# Side-chain swaps in a minibinder against an archaeal PIN domain nuclease

The target was a PIN domain nuclease from a Thermoprotei archaeon, and the binder was a 76-residue miniprotein.

Target sequence: MFLIDANIILEVLLEQERYKECEEFLEKVRRGEIEASISRFSLYSIELIMIRYGKIGELKLFLTLLSTFRGLTVITTLPIDDVHVLEVMRKFNLDFDDAINYYIVKKYKMKGIISFDKHFDKTDIKRVEPVDVL

Starting binder sequence: SKSLVERLAAAVEKLDDDDDNDEVFESFTIGELIRAYSSMSKKINSGEANDEEIKVFFGLNKLQVARAIKKERQQQ

Here is the predicted structure of the unmutated complex.
Amino acid sequence: MFLIDANIILEVLLEQERYKECEEFLEKVRRGEIEASISRFSLYSIELIMIRYGKIGELKLFLTLLSTFRGLTVITTLPIDDVHVLEVMRKFNLDFDDAINYYIVKKYKMKGIISFDKHFDKTDIKRVEPVDVL
Amino acid sequence: SKSLVERLAAAVEKLDDDDDNDEVFESFTIGELIRAYSSMSKKINSGEANDEEIKVFFGLNKLQVARAIKKERQQQ
Repeated sequence: MFLIDANIILEVLLEQERYKECEEFLEKVRRGEIEASISRFSLYSIELIMIRYGKIGELKLFLTLLSTFRGLTVITTLPIDDVHVLEVMRKFNLDFDDAINYYIVKKYKMKGIISFDKHFDKTDIKRVEPVDVL
Repeated sequence: SKSLVERLAAAVEKLDDDDDNDEVFESFTIGELIRAYSSMSKKINSGEANDEEIKVFFGLNKLQVARAIKKERQQQ
């Protein structure tokens, strides 16, 4: 099971350069062919970004369709987890967003992260892109 | 070989206010739905939307509201 970086979903919602491979991946998760997770923090980040771009209608549609994702698990951390996240930030010189994702991958012993962010390549977690798991 | 708008128009005609309509929308990817909504929203705002595009836009808005109300009731 892989953790999904928020940018994979934003590629689709904002129709960015690589949206087609991200869409194919997300459809496999929706059908339950791939088991994947996303943090509640990543979902909040997506929400704030879509609001900032004035895409409220698109965001509402996305959120209502999340319930159709058979292979998706949403992970919420507790305040005590953030003590560990702060140590991850210091240890790897990661920002808070990346440190939360790293922590979740390690805590739940996931296979790695689905992300275009090469900053994870300096860590001991595996980074793959959507095409690598299609 | 129907266009995305034609397929969506047919799908929104099948919407049932008392149902989640999951099967209707499982025929489309999340990306197809989001891109269609965004395109139709822009066309409506510019006065360039045709009748079929207007129908789809309001159908997708209706679906959003209906699903949110039903999911809230199920959680109570």

The site was mostly helical, with the target's Leu61, Phe62 and Leu65 lying among polar residues such as Glu23, Glu27, Arg30, Glu58 and Thr64. The binder met it with its second and third helices and a loop. Every structure and outcome described here was computed, not measured.

Each variant was compared with the reference, meaning the best design up to that point. All swaps were in the binder.

## Tyrosine 37 to histidine

Swapping tyrosine 37 for histidine was predicted to weaken the interaction. From the second helix, the tyrosine had lain against the target's Gly57, Glu58 and Leu61. Histidine lost the Glu58 contact, probably because its smaller ring covered less surface. The starting design remained the reference.

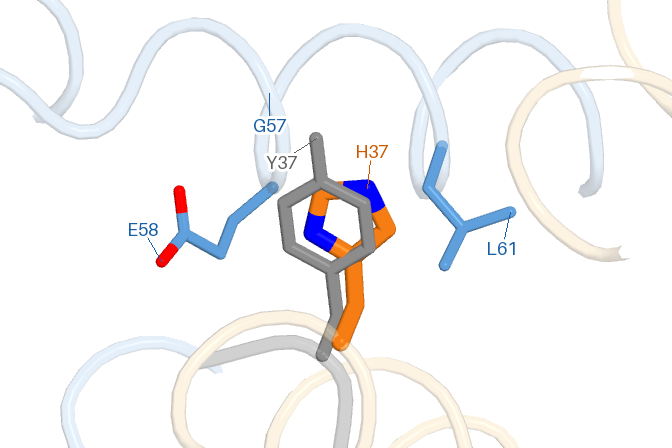
Tyrosine 37 to histidine, with the old side chain in gray, the new one in orange and the target's Gly57, Glu58 and Leu61 in blue. In every panel, a dashed line is a polar contact in that particular model; the text follows the consensus of the predictions, so the two can differ.

## Arginine 35 to asparagine and tyrosine 37 to histidine

When arginine 35 became asparagine and tyrosine 37 became histidine, predicted binding fell sharply, and no reliable pose emerged. Arg35, also in the second helix, had rested against the target's Glu15 and Tyr19 and formed a salt bridge with Glu23. Short, neutral asparagine could not supply that charge, which plausibly added to the cost of the histidine. Neither swap was kept.

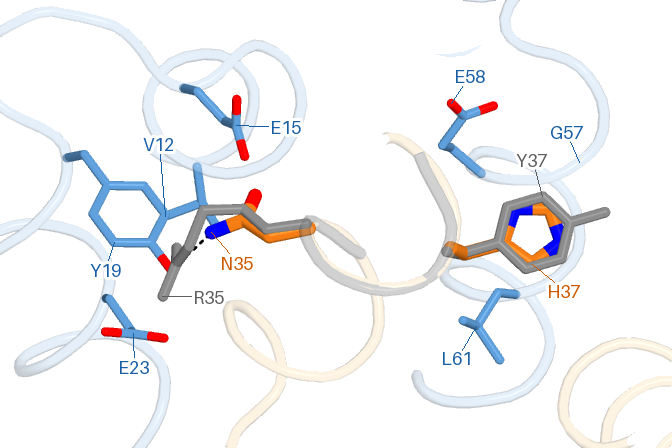
Arginine 35 to asparagine and tyrosine 37 to histidine, with target residues including Glu15, Tyr19, Glu23 and Leu61.

## Leucine 33 to tyrosine

Predicted binding strength for the leucine 33 to tyrosine variant seemed level with the reference. This second-helix position kept the target's Leu65 and now reached Leu61, but the binder's Ile34 lost its packing on Phe62, and its Ser38 no longer packed against Glu58. Gains and losses may have cancelled, and leucine stayed.

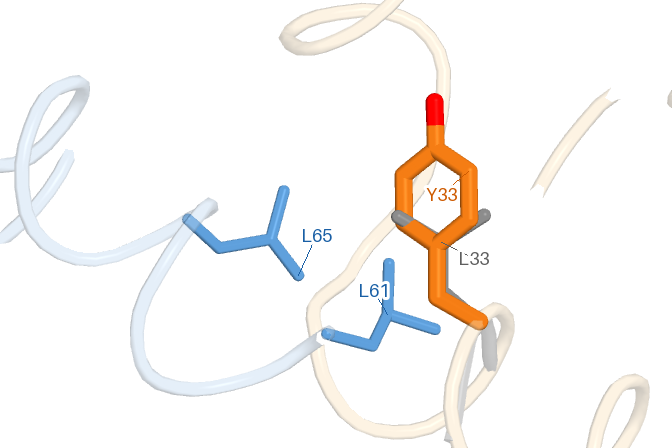
Leucine 33 to tyrosine, beside the target's Leu61 and Leu65.

## Tyrosine 37 to glutamine

The predicted effect of tyrosine 37 to glutamine was negative. The variant could not be docked with confidence and was dropped. A flexible amide was presumably a poor substitute for a flat ring over the target's Gly57, Glu58 and Leu61.

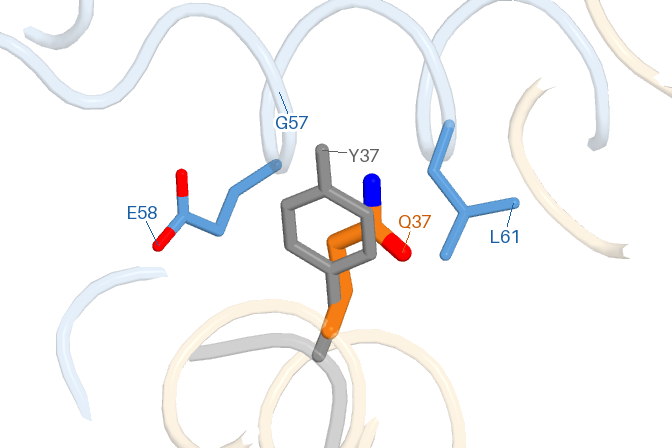
Tyrosine 37 to glutamine, with the target's Gly57, Glu58 and Leu61.

## Tyrosine 37 to methionine

With tyrosine 37 changed to methionine, modelled binding suffered, and the pose was again uncertain. Methionine is hydrophobic but has no broad face, suggesting that this patch of the target needed shape as well as nonpolar character. Tyrosine was retained.

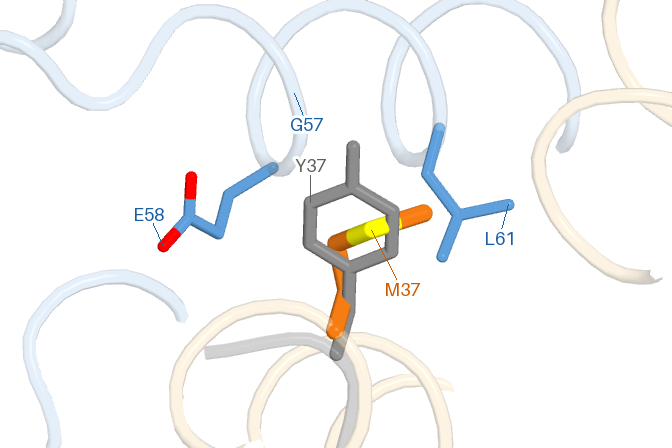
Tyrosine 37 to methionine, near the target's Gly57, Glu58 and Leu61.

## Glycine 31 to lysine and tyrosine 37 to asparagine

Together, glycine 31 to lysine and tyrosine 37 to asparagine greatly weakened the predicted interaction, leaving no dependable pose. Gly31, in the second helix, had only grazed the target's Val12 and Glu23. Lysine may have crowded that spot while asparagine removed the ring at 37, but their effects could not be separated. Both were discarded.

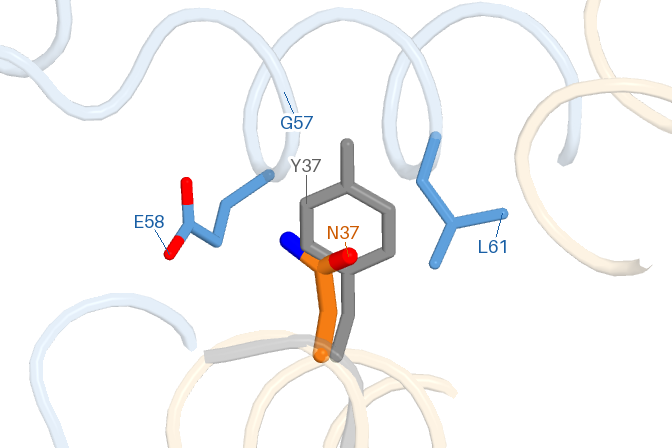
Tyrosine 37 to asparagine, with the variant laid onto the earlier design's pose beside the target's Gly57, Glu58 and Leu61.

## Leucine 33 to lysine

When leucine 33 became lysine, predicted binding went down. Lysine still touched the target's Leu65, but nearby contacts shifted. The binder's Glu26 left Arg70 for a salt bridge and backbone hydrogen bond with the target's Arg30, which lost its contacts with the binder's Phe28 and Ile30. Ile30 gained the target's Phe62. A charge beside a hydrophobic patch may have been unwelcome, and the swap was not kept.

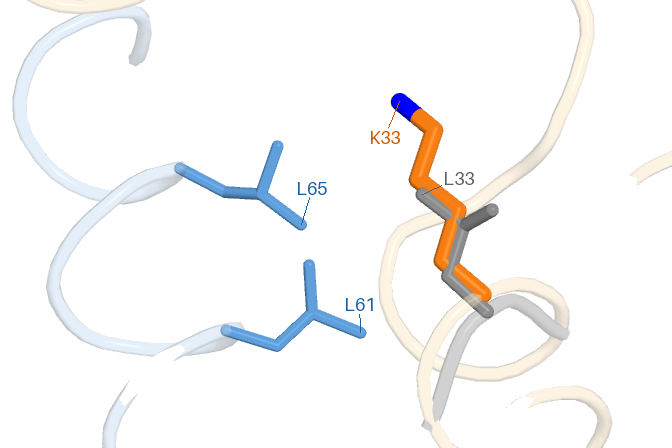
Leucine 33 to lysine, beside the target's Leu61 and Leu65.

## Isoleucine 34 to valine

The isoleucine 34 to valine variant was computed to bind about as well as the reference. Isoleucine had reached from the second helix to the target's Leu13, Glu58, Leu61 and Phe62. Valine, one carbon smaller, kept only Leu13 and Glu58. The contacts did not explain why this cost so little. Isoleucine stayed.

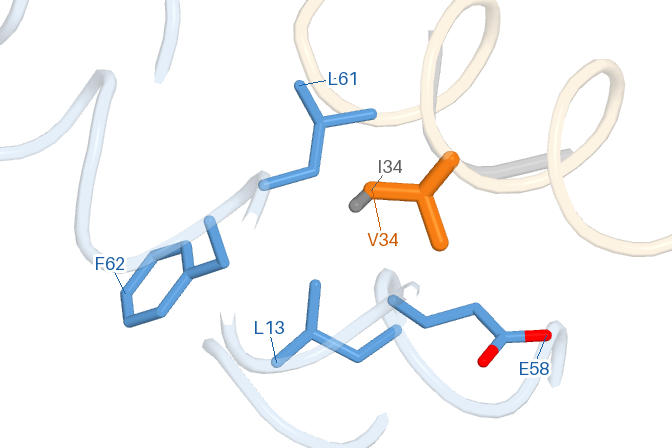
Isoleucine 34 to valine, among the target's Leu13, Glu58, Leu61 and Phe62.

## Tyrosine 37 to threonine

The effect of tyrosine 37 to threonine on modelled binding was negative, with no trustworthy placement of the binder. Threonine was probably too short to cover the target's Gly57, Glu58 and Leu61. The reference was unchanged.

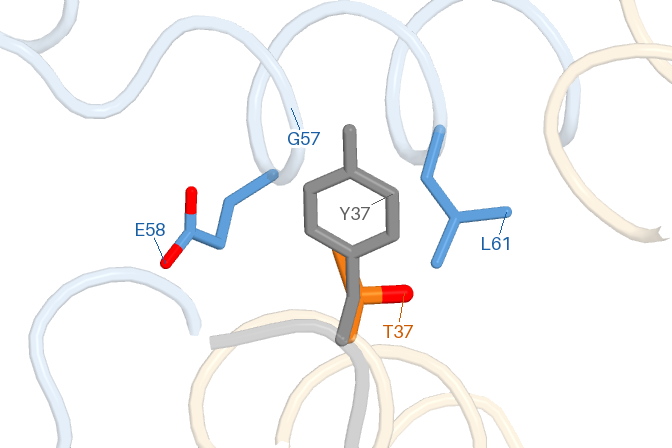
Tyrosine 37 to threonine, with the target's Gly57, Glu58 and Leu61.

## Isoleucine 30 to valine and leucine 63 to tyrosine

With isoleucine 30 changed to valine and leucine 63 to tyrosine, predicted binding improved greatly. Early in the second helix, valine preserved the backbone hydrogen bond to the target's Glu27 and the packing on Arg30, Leu65 and Phe69, and added Phe62. In the third helix, Leu63 had made no lasting contact, whereas tyrosine reached the target's Thr64. Either swap, or both, could have supplied the gain. This variant became the reference.

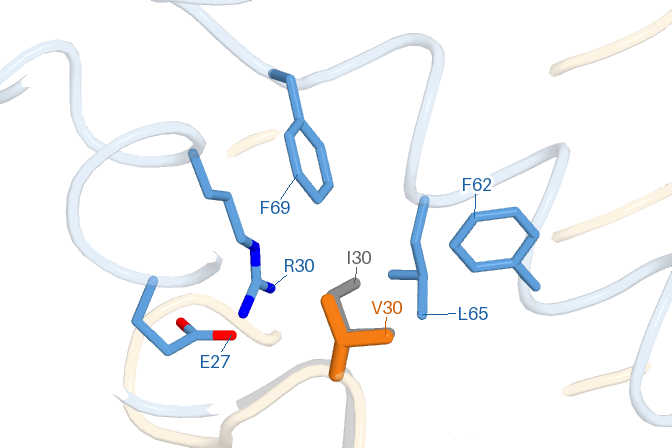
Isoleucine 30 to valine, among the target's Glu27, Arg30, Phe62, Leu65 and Phe69.

## Tyrosine 63 to serine

Swapping tyrosine 63 for serine was predicted to weaken the interaction greatly. The contact with the target's Thr64 vanished, as did the hydrogen bond from the binder's Arg67 to the target's Ser67. Serine has a hydroxyl but apparently lacked the necessary reach, and tyrosine stayed.

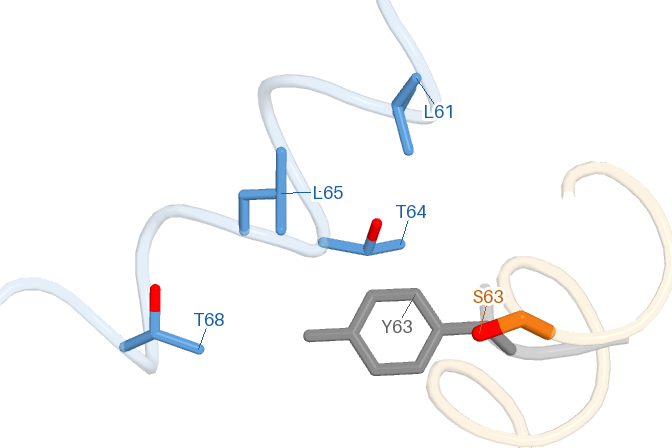
Tyrosine 63 to serine, near the target's Leu61, Thr64, Leu65 and Thr68.

## Tyrosine 63 to alanine

When tyrosine 63 became alanine, predicted binding went down. Alanine also lost the target's Thr64, although the binder's Phe25 gained Leu65 and its Lys71 gained Ser67. Those contacts and alanine's preference for helices may explain why the loss was smaller than with serine. Both results suggested that the ring mattered, and it was retained.

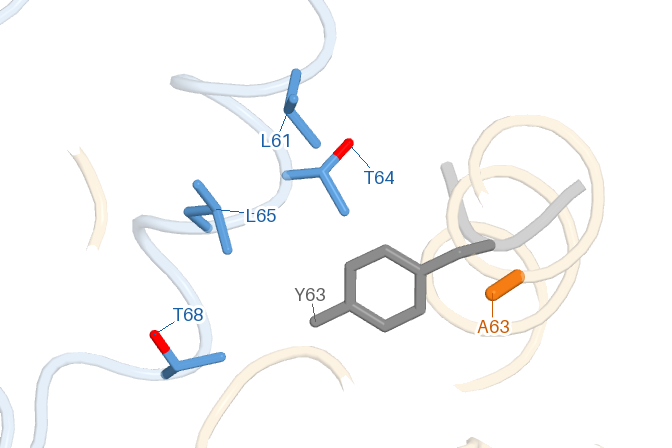
Tyrosine 63 to alanine, near the target's Leu61, Thr64, Leu65 and Thr68.

## Leucine 60 to glutamate

Predicted binding strength for the leucine 60 to glutamate variant seemed far lower than for the reference, and no convincing pose was found. Leu60, in the third helix, had merely brushed the target's Leu61, so lost contact alone hardly explained the result. A charge there may have disturbed the hydrophobic interface or the binder's own fold. The swap was dropped.

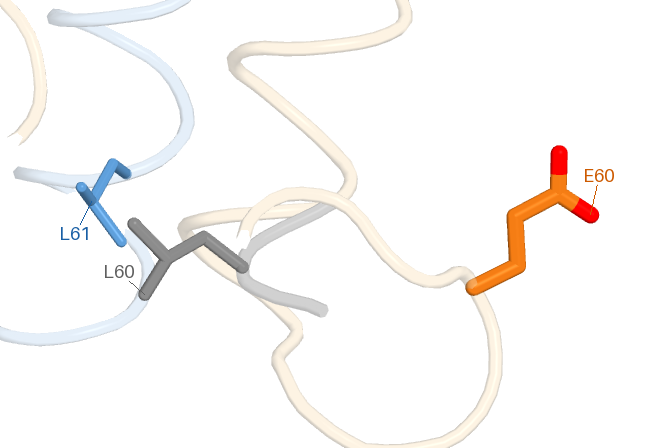
Leucine 60 to glutamate, with the variant laid onto the earlier design's pose beside the target's Leu61.

## Glutamine 64 to valine

The predicted effect of glutamine 64 to valine was positive. In the reference, this third-helix glutamine had rested on the target's Lys60 and Leu61. Valine kept both and added Thr64. A compact nonpolar group probably suited the carbon-rich parts of those side chains better than an amide did. This variant became the reference.

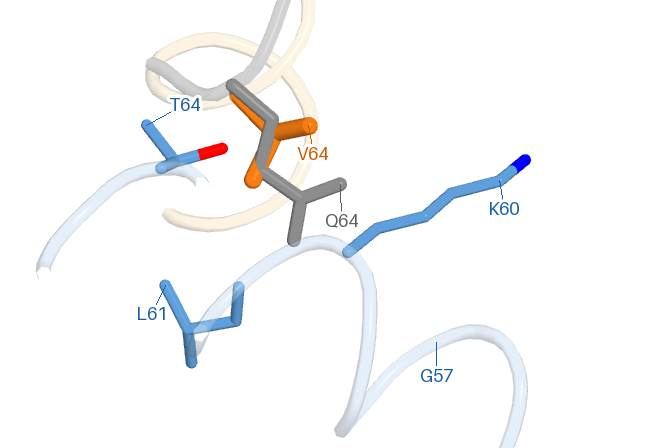
Glutamine 64 to valine, with the target's Gly57, Lys60, Leu61 and Thr64.

## Tyrosine 37 to arginine and leucine 60 to tyrosine

With tyrosine 37 changed to arginine and leucine 60 to tyrosine, modelled binding suffered badly. Arginine kept the target's Gly57 and Leu61 but lost Glu58, despite its complementary charge. Tyr60 touched Leu61, as leucine had. The loss was consistent with earlier swaps at 37, but the extra bulk at 60 may have contributed. Neither was kept.

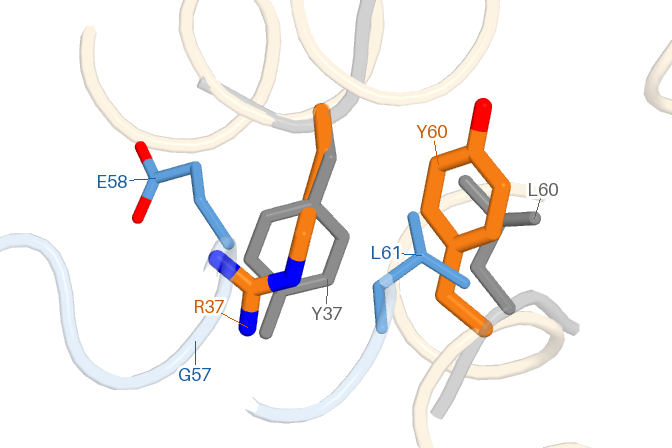
Tyrosine 37 to arginine and leucine 60 to tyrosine, beside the target's Gly57, Glu58 and Leu61.

## Isoleucine 34 to alanine and lysine 71 to serine

Together, isoleucine 34 to alanine and lysine 71 to serine greatly weakened the predicted interaction. Ile34 had packed against the target's Glu58, Leu61 and Phe62, whereas alanine only skimmed Leu13, Glu58 and Leu61. The binder's Tyr37 also lost Leu61. In the third helix, serine gave up Lys71's faint contact with the target's Ser67. A gap at 34 was the likelier cause, though it was not tested alone. Both swaps were discarded.

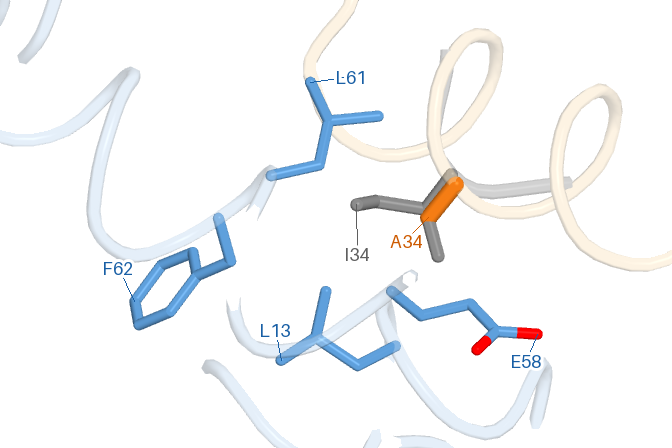
Isoleucine 34 to alanine, among the target's Leu13, Glu58, Leu61 and Phe62.

## The resulting design and what the target wanted

The best design carried isoleucine 30 to valine, leucine 63 to tyrosine and glutamine 64 to valine. It had a confidently modelled interface and was predicted to bind far better than the starting design.

Final binder sequence: SKSLVERLAAAVEKLDDDDDNDEVFESFTVGELIRAYSSMSKKINSGEANDEEIKVFFGLNKYVVARAIKKERQQQ

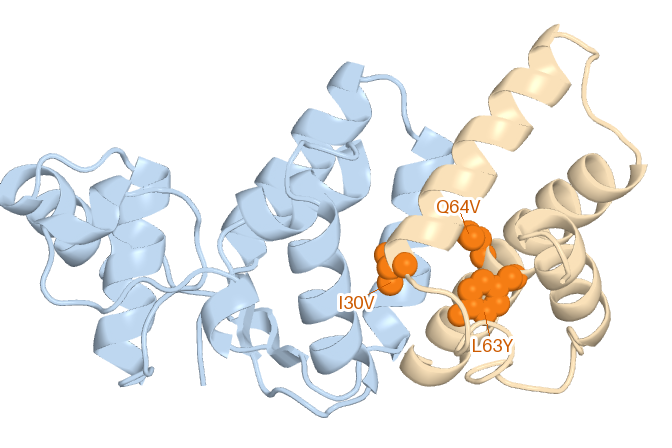
The whole final complex, with the target in pale blue, the binder in pale orange and the side chains that differ from the start as orange spheres.

The predictions favored a binder that covered the target's Leu61, Phe62 and Leu65 with nonpolar side chains. These were valine at 30, leucine or tyrosine at 33, isoleucine or valine at 34, leucine at 60 and valine at 64. Tyrosine at 37, over the target's Gly57, Glu58 and Leu61, outperformed every replacement tried. Tyrosine at 63, against its Thr64 and Leu65, outperformed both small substitutes.

Around this core, the favored design kept salt bridges from Arg35 to the target's Glu15 and Glu23. Its Thr29, Ser38 and Arg67 hydrogen-bonded to the target's Glu23, Glu58 and Ser67, respectively, although these three positions were never varied.

The predictions argued against replacing either tyrosine ring and against lysine at 33 or glutamate at 60. Less certainly, because the evidence came from paired swaps, they also disfavored alanine at 34 and the loss of the positive charge at 35.